The site on this bacterial baseplate protein posed a problem of mixed chemistry. Greasy helix faces and an aromatic-rich strand lay beside an acidic side chain, an amide and exposed backbone, so a nanobody had to cover nonpolar surface without leaving polar groups unsatisfied.

Target sequence: MPEDEKPPVDEEPPEQLEDEQSEDEEPPENKEIATAVGEQSVKESILIILGTAKGERVMRPNFGCGLNELVFAPNDTTTAAMATEYVTTALQTWEPRIKLEEVNANPDSRESNLLNIDINYSIIATNTKRNLVYPFYLV

Starting nanobody: QVQLVESGGGLVQAGGSLRLSCAASGSDYVILLMGWYRQAPGKQRELVAAITNGGRTKYADSVKGRFTLSRDNAKNTVYLQMNSLKPEDTAVYYCNVGDYERYWGQGTQVTVSS

Folding the sequences together gives this model.
Amino acid sequence: MPEDEKPPVDEEPPEQLEDEQSEDEEPPENKEIATAVGEQSVKESILIILGTAKGERVMRPNFGCGLNELVFAPNDTTTAAMATEYVTTALQTWEPRIKLEEVNANPDSRESNLLNIDINYSIIATNTKRNLVYPFYLV
Amino acid sequence: QVQLVESGGGLVQAGGSLRLSCAASGSDYVILLMGWYRQAPGKQRELVAAITNGGRTKYADSVKGRFTLSRDNAKNTVYLQMNSLKPEDTAVYYCNVGDYERYWGQGTQVTVSS
Repeated sequence: MPEDEKPPVDEEPPEQLEDEQSEDEEPPENKEIATAVGEQSVKESILIILGTAKGERVMRPNFGCGLNELVFAPNDTTTAAMATEYVTTALQTWEPRIKLEEVNANPDSRESNLLNIDINYSIIATNTKRNLVYPFYLV
Repeated sequence: QVQLVESGGGLVQAGGSLRLSCAASGSDYVILLMGWYRQAPGKQRELVAAITNGGRTKYADSVKGRFTLSRDNAKNTVYLQMNSLKPEDTAVYYCNVGDYERYWGQGTQVTVSS
């Protein structure tokens, strides 16, 4: 039974992609299930990295992303460029399982306080290409 | 999945004070942005105040100097101290938290009588 097919960037209530796999319960196509779990783990790591301010974690004070510096900035091209740089730096530093292909930040055409950060990456182990749109809300 | 518990609203006379709180549970990390919005009948929801996990704040002009926002990162809880309340502060106040996914509280009524 399919577990999670939601797109990551809709206006629906927040839903996290769950790793609901139990290797003991069902006789699956093991490689395909392991790949799906690994890809979800990578996505979750990306979300954690981008949402964590540097210094927030006592055990890893350099872990995280500089996006929090932009929360009160105007939603303009300068802010978009800074967001792109902060995301690129954070993911290149803290998520070694991906090759980061492209990061583009664009103000949303409908919501003036929304900066959409489009992240294209590939998972190195499987050479699988993925896209994630990170909705960064400015205040 | 983050769950929000709002408290502290109610009825108060003009010039009085209220303290709102919003506790976020279900998160294993310090939430990036926490704050309060409000909506009066027939009006659009507006920002009241927001605070980052590093303690930087932003206030609506209409509440600056009267309202103070603070947070307890260990509890993922945000507090809004509202002083010198005016009838125009009457609204439903909504807690709003998150970074990638934004969560809204159910709202707490604040009514300021003249």

All structures and binding effects here were computed rather than measured, and they may be mistaken. Numbering runs sequentially along each chain, with no antibody scheme applied. Each candidate was built on the template, meaning the best design up to that point.

In the starting model, the binder's CDR1 touched target Glu56, Asn68, Val71 and Val139. CDR2 lay against target Phe72 and supplied hydrogen bonds, while CDR3 covered target Leu47, Tyr134, Pro135 and Tyr137.

## Candidate 1: T57E

For T57E, predicted affinity was similar to the template's. Binder Thr57 in CDR2 only grazed target Phe72, as did the glutamate, which probably explains why the charge was tolerated. Two contacts appeared elsewhere without a clear benefit, and the template stayed.

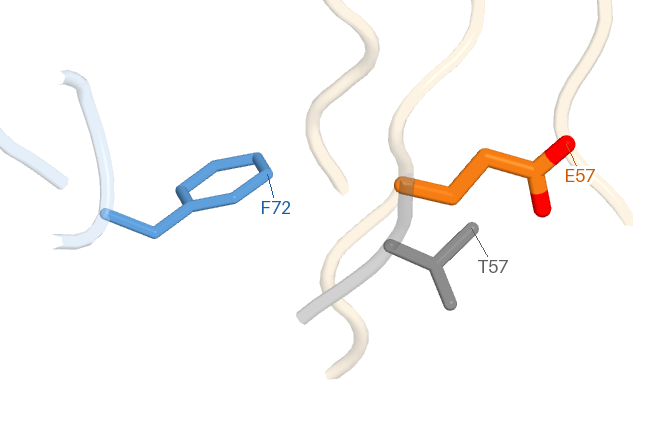
T57E beside target Phe72, with the old side chain gray, the new one orange and target residues blue. The close-ups each come from a single predicted structure, whose polar contacts are dashed; the text counts only contacts that most of the models share.

## Candidate 2: K58Y/D99E

With K58Y/D99E, the predicted hold on the target loosened sharply, and no reliable pose emerged. Binder Lys58 in CDR2 had packed against target Phe72 and Val139 and hydrogen-bonded to the Val139 backbone, whereas Asp99 in CDR3 was marginal. Losing the lysine was the likelier cause, though neither mutation was tested alone.

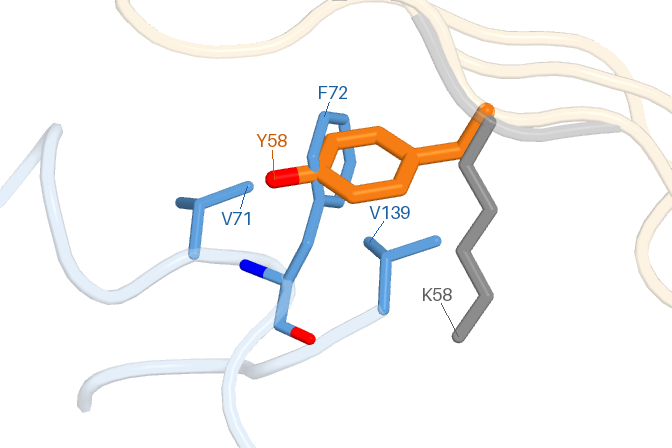
K58Y laid onto the earlier pose, near target Val71, Phe72 and Val139.

## Candidate 3: Y100V

The Y100V variant's modelled grip was far looser, with no trustworthy placement on the target. The binder's Tyr100 ring in CDR3 had spanned target Leu47, Tyr134 and Pro135. Valine is hydrophobic too, but was presumably too short to bridge helix and strand.

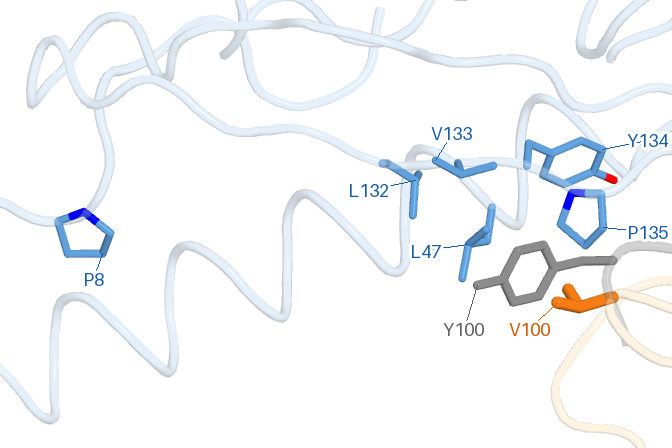
Y100V among target Leu47, Tyr134 and Pro135.

## Candidate 4: R56H/T57S/E101Q

Predicted binding for R56H/T57S/E101Q seemed far weaker than the template's, and the pose was uncertain. Binder Arg56 in CDR2 had hydrogen-bonded to the target's Asn68 backbone and leaned on Phe72. Binder Thr57 was peripheral and Glu101 had no lasting contact, but the blame could not be assigned.

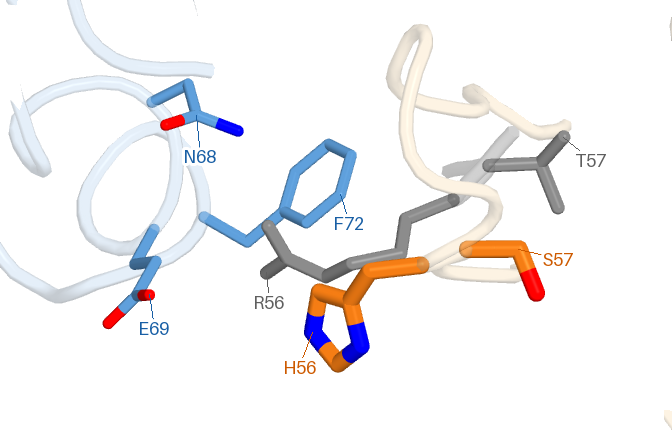
R56H and T57S near target Asn68, Glu69 and Phe72.

## Candidate 5: R56S/G98Q

R56S/G98Q was a large predicted improvement and became the template. Binder Ser56 gave up the arginine's hydrogen bond but still touched target Phe72. In CDR3, Gln98 bonded to the target's Tyr137 backbone, where glycine had made no stable contact.

The pose shifted, bringing binder Tyr29 onto target Ile48 and giving binder Asn53 hydrogen bonds to target Asn68 and the Gly51 backbone. A smaller residue at 56 may have let CDR2 settle, but the two mutations could not be credited separately.

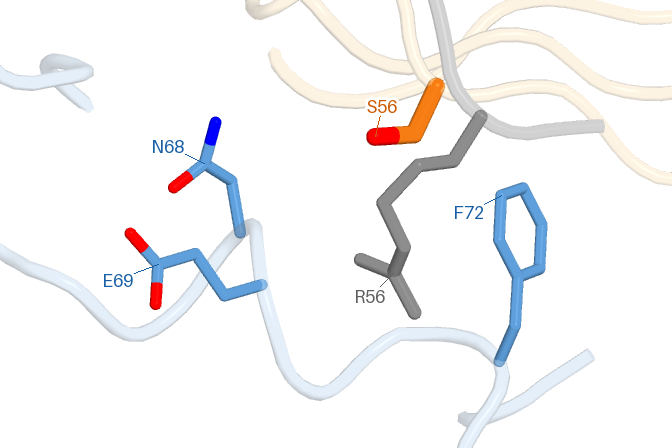
R56S near target Asn68, Glu69 and Phe72.

## Candidate 6: N53D/S56A

For N53D/S56A, computed affinity was much lower. Binder Asn53 had hydrogen-bonded to target Gly51, Glu56 and Asn68. Aspartate cannot donate as the amide does, and it put a negative charge beside target Glu56, a plausible source of repulsion. Binder Ala56 also drew back from target Phe72 as the pose moved.

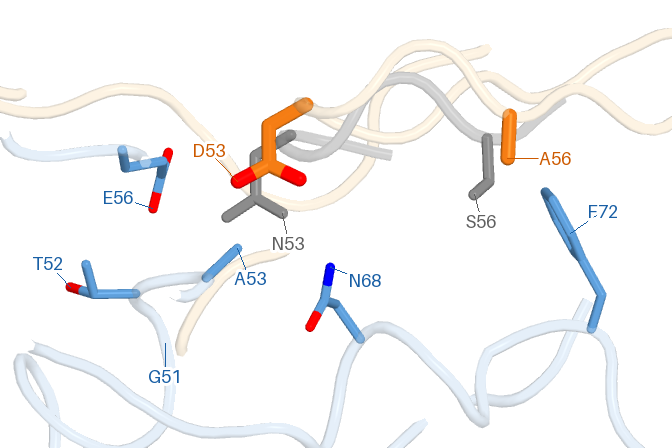
N53D and S56A with target Gly51, Glu56, Asn68 and Phe72.

## Candidate 7: V30H/L32M/K58F

With V30H/L32M/K58F, the modelled hold slackened greatly. In CDR1, His30 hydrogen-bonded to target Glu56 where valine had only packed, and Met32 extended the leucine's contacts to target Val71 and Phe136. However, binder Phe58 lost the lysine's packing and hydrogen bond at target Val139, and binder Asn53 let go of target Asn68. Those losses may have outweighed the gains.

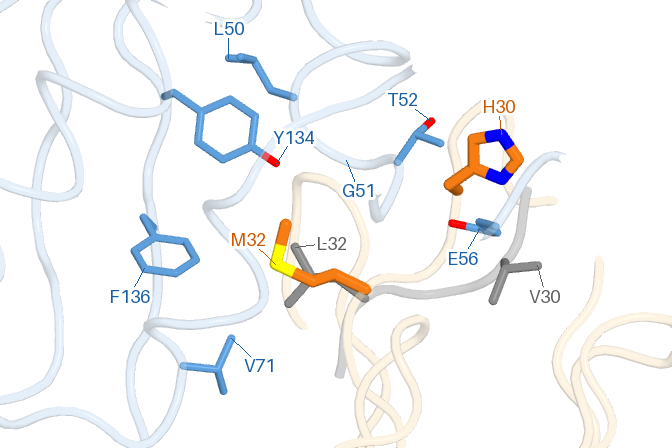
L32M and V30H with target Gly51, Glu56, Val71 and Phe136.

## Candidate 8: Y100F

Y100F gave a looser predicted grip. Binder Phe100 kept target Leu47 and Tyr134 and added Leu132 and Pro135, while binder Ser56 slipped off target Phe72. The tyrosine hydroxyl had shown no hydrogen bond to the target, so the local contacts did not explain the decline.

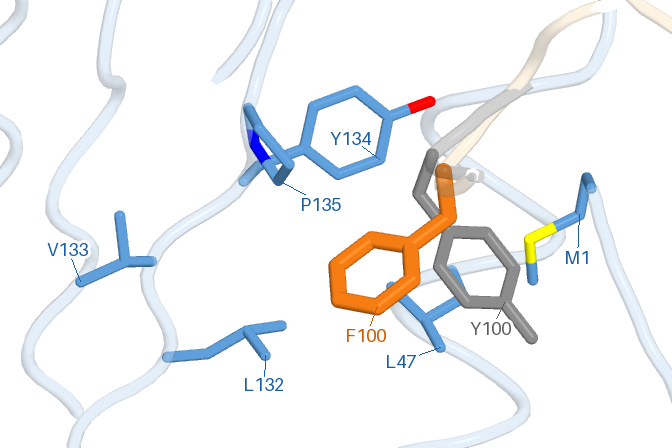
Y100F among target Leu47, Leu132, Tyr134 and Pro135.

## Candidate 9: S56R/Q98R/R102E

Computed binding for S56R/Q98R/R102E fell far below the template's, leaving no dependable pose. The mutations restored bulk beside target Phe72, replaced the glutamine bonded to the target's Tyr137 backbone, and reversed the charge lying against that tyrosine. Any of them could have been responsible.

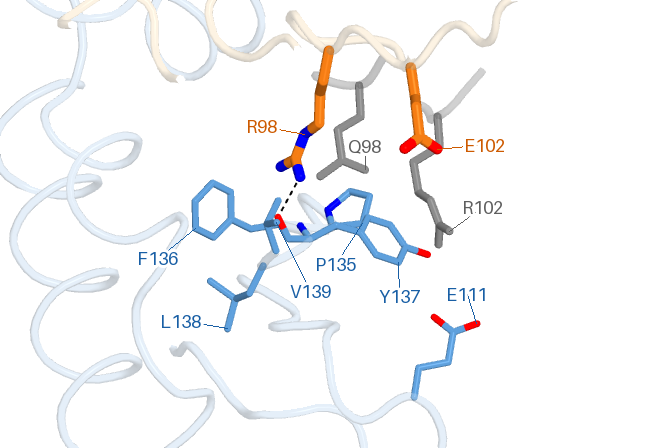
Q98R and R102E near target Glu111, Phe136 and Tyr137.

## Candidate 10: D28Y/N53Y/T57L

D28Y/N53Y/T57L was a severe predicted impairment. Binder positions 28 and 57 made little contact before or after. Binder Tyr53 rested against target Glu56 but made none of the asparagine's hydrogen bonds, and CDR2 lost packing on target Val71 and Phe72. Suspicion again fell on removing the amide.

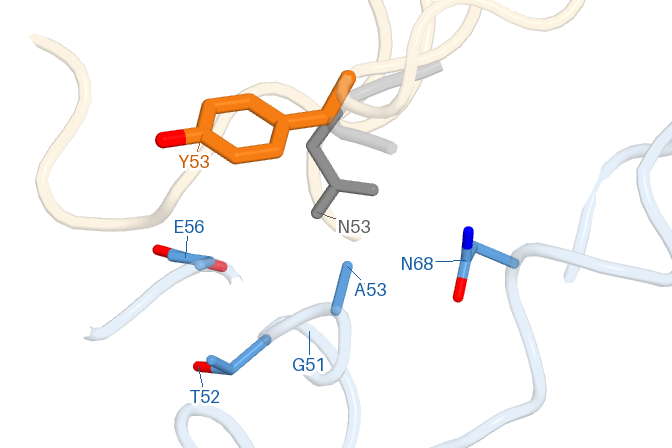
N53Y near target Gly51, Glu56 and Asn68.

## Candidate 11: Y29L/G54V/K58D

For Y29L/G54V/K58D, predicted affinity was far lower, and the complex could not be modelled with confidence. Binder Tyr29 had covered target Met1 and Ile48, and Gly54 had skimmed target Ala53 and Asn68. Binder Asp58 may have been especially unsuitable, since target Val139 ends the modelled chain and would carry a carboxylate.

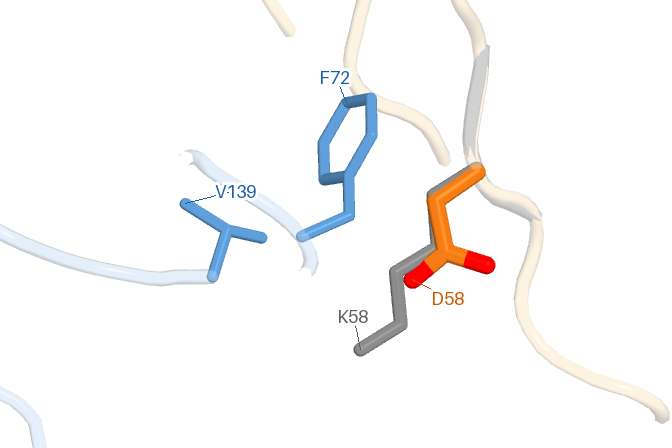
K58D laid onto the earlier pose, beside target Phe72 and Val139.

## Candidate 12: Y29Q/T57R

With Y29Q/T57R, the predicted hold loosened. Binder Gln29 touched target Leu47 in place of Met1 and Ile48, Arg57 remained peripheral, and binder Asn53 lost its bond to target Asn68. A polar amide was probably poorer cover for the greasy helix than the ring had been.

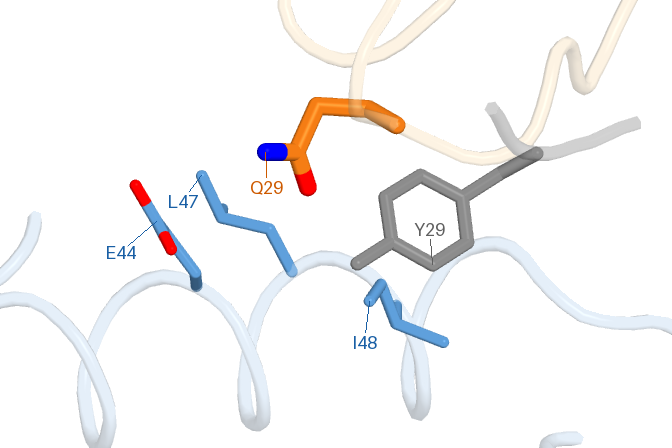
Y29Q near target Glu44, Leu47 and Ile48, with the old binder laid onto the new pose.

## Candidate 13: G54E

The G54E variant's computed grip was much looser. Binder Glu54 gained a hydrogen bond to target Asn68, but neighboring Asn53 lost its bonds to target Asn68 and Gly51, and binder Thr52 left target Val71. Glycine's small size or backbone freedom probably helped position this CDR2 turn.

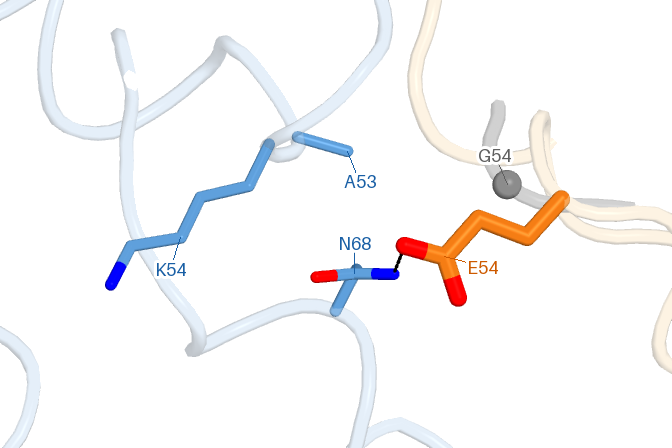
G54E near target Ala53, Lys54 and Asn68.

## Candidate 14: Y29W/G54Q/S56R

Modelled binding for Y29W/G54Q/S56R seemed far weaker. Binder Trp29 found no steady partner, unlike the tyrosine. Gln54 bonded to target Asn68 and the Lys54 backbone, and Arg56 regained its bond to the target's Asn68 backbone. Yet the pose moved and binder Asn53 again lost target Asn68, suggesting that the new bonds displaced a better arrangement.

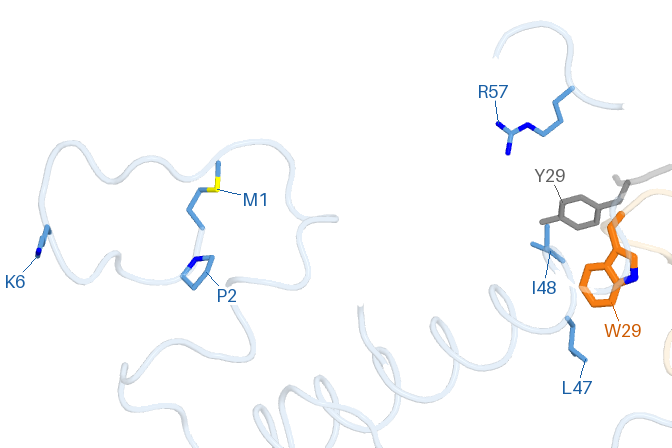
Y29W near target Met1, Leu47 and Ile48.

## Candidate 15: R102L

R102L was a predicted improvement and became the template. Both side chains packed against target Tyr137, and leucine presumably did so without the cost of partly burying a charge. Binder Gln98 also settled against that ring, Tyr100 bonded to the target's Val133 backbone, and binder Leu32 traded target Asn68 for Phe136.

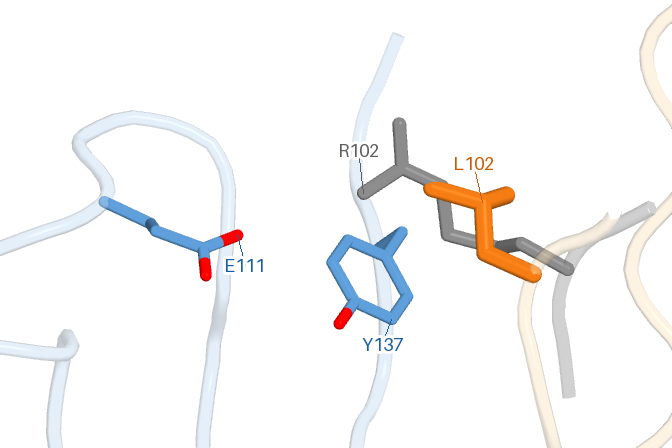
R102L near target Glu111 and Tyr137.

## Candidate 16: L32K

For L32K, predicted affinity was much lower. Binder Leu32 in CDR1 had packed against target Phe136, whereas lysine touched only target Gly51. The pose shifted, and binder Tyr100 lost target Val133 and Pro135. This largely nonpolar spot apparently offered nothing to compensate a charge.

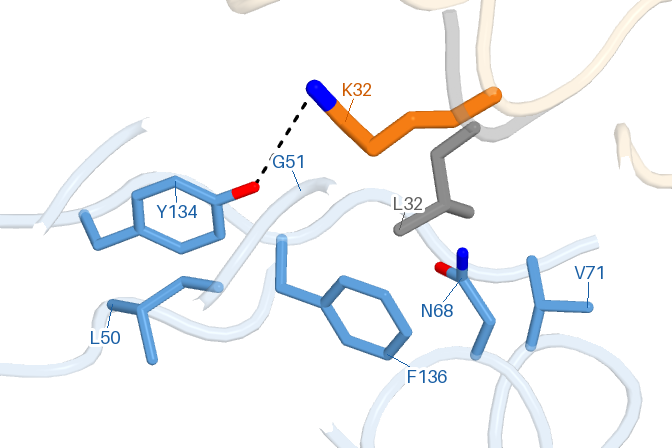
L32K among target Gly51, Val71 and Phe136.

## Candidate 17: L33K/I51H/Y100W

With L33K/I51H/Y100W, the computed hold weakened drastically and no convincing pose remained. Binder Leu33 had covered target Val71 and Phe72, while Ile51 was marginal. A charge on that hydrophobic patch or an oversized ring at binder position 100 could each have done the damage.

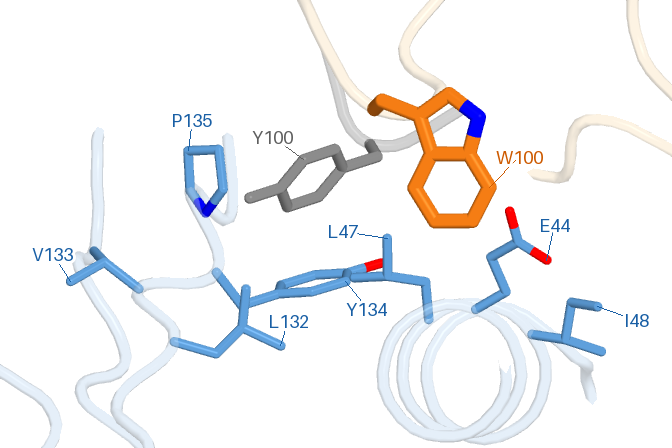
Y100W laid onto the earlier pose, near target Leu47, Tyr134 and Pro135.

## Candidate 18: V30P/Y100F/L102I

The V30P/Y100F/L102I variant's predicted grip was tighter, and it became the template. Binder Pro30 kept the valine's contacts with target Ile48, Gly51 and Thr52, Phe100 stayed on target Leu47, Tyr134 and Pro135, and Ile102 stayed on target Tyr137. Binder Leu32 gained target Gly51, Asn68 and Val71, although the hydrogen bonds from binder positions 98 and 100 disappeared.

Proline may have stiffened CDR1, but no mutation could take sole credit. Y100F alone had been unfavorable on an earlier template, so it was either offset here or dependent on context.

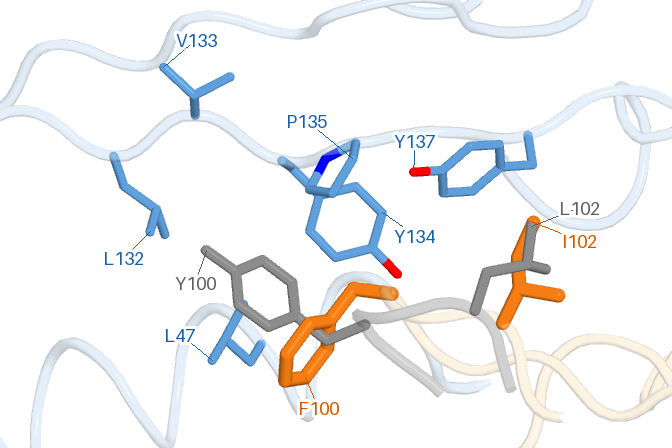
Y100F and L102I with target Leu47, Tyr134, Pro135 and Tyr137.

## The resulting design

The best design overall was candidate 18, which carried V30P/R56S/G98Q/Y100F/R102I relative to the start. It was predicted to bind far better than the starting nanobody, with a confidently modelled interface.

Final nanobody: QVQLVESGGGLVQAGGSLRLSCAASGSDYPILLMGWYRQAPGKQRELVAAITNGGSTKYADSVKGRFTLSRDNAKNTVYLQMNSLKPEDTAVYYCNVQDFEIYWGQGTQVTVSS

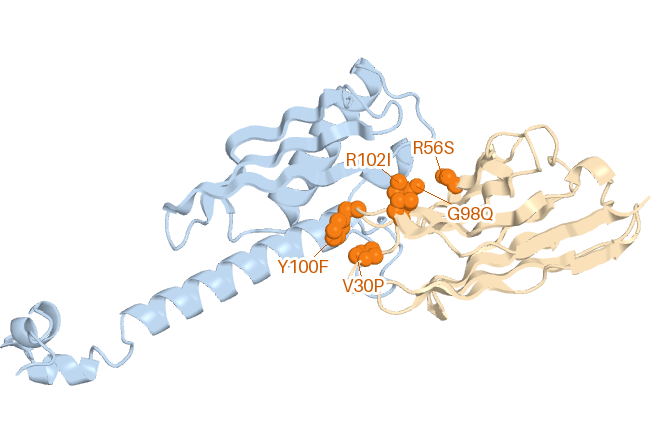
The final complex, with the target pale blue, the binder pale orange and side chains that differ from the start as orange spheres.

The predictions favored broad nonpolar coverage. That meant binder Tyr29 and Pro30 over the target helix bearing Leu47 and Ile48, and leucines at 32 and 33 over target Val71, Phe72 and Phe136. In CDR3 they favored phenylalanine or tyrosine at 100 against target Leu47, Tyr134 and Pro135, and an aliphatic residue at 102 against target Tyr137.

The favored polar anchors were binder Asn53, bonded to target Glu56 and the Gly51 backbone, and Lys58, bonded to the target's Val139 backbone. Binder Gly54 was best left alone, and Ser56 and Gln98 were favored as a pair.

The predictions argued against a charge at binder position 32, a short side chain at 100, and new hydrogen bonds that displaced those of Asn53. More tentatively, because the mutations came in groups, they disfavored acid beside target Glu56, lysine at binder position 33, and any replacement of binder Lys58.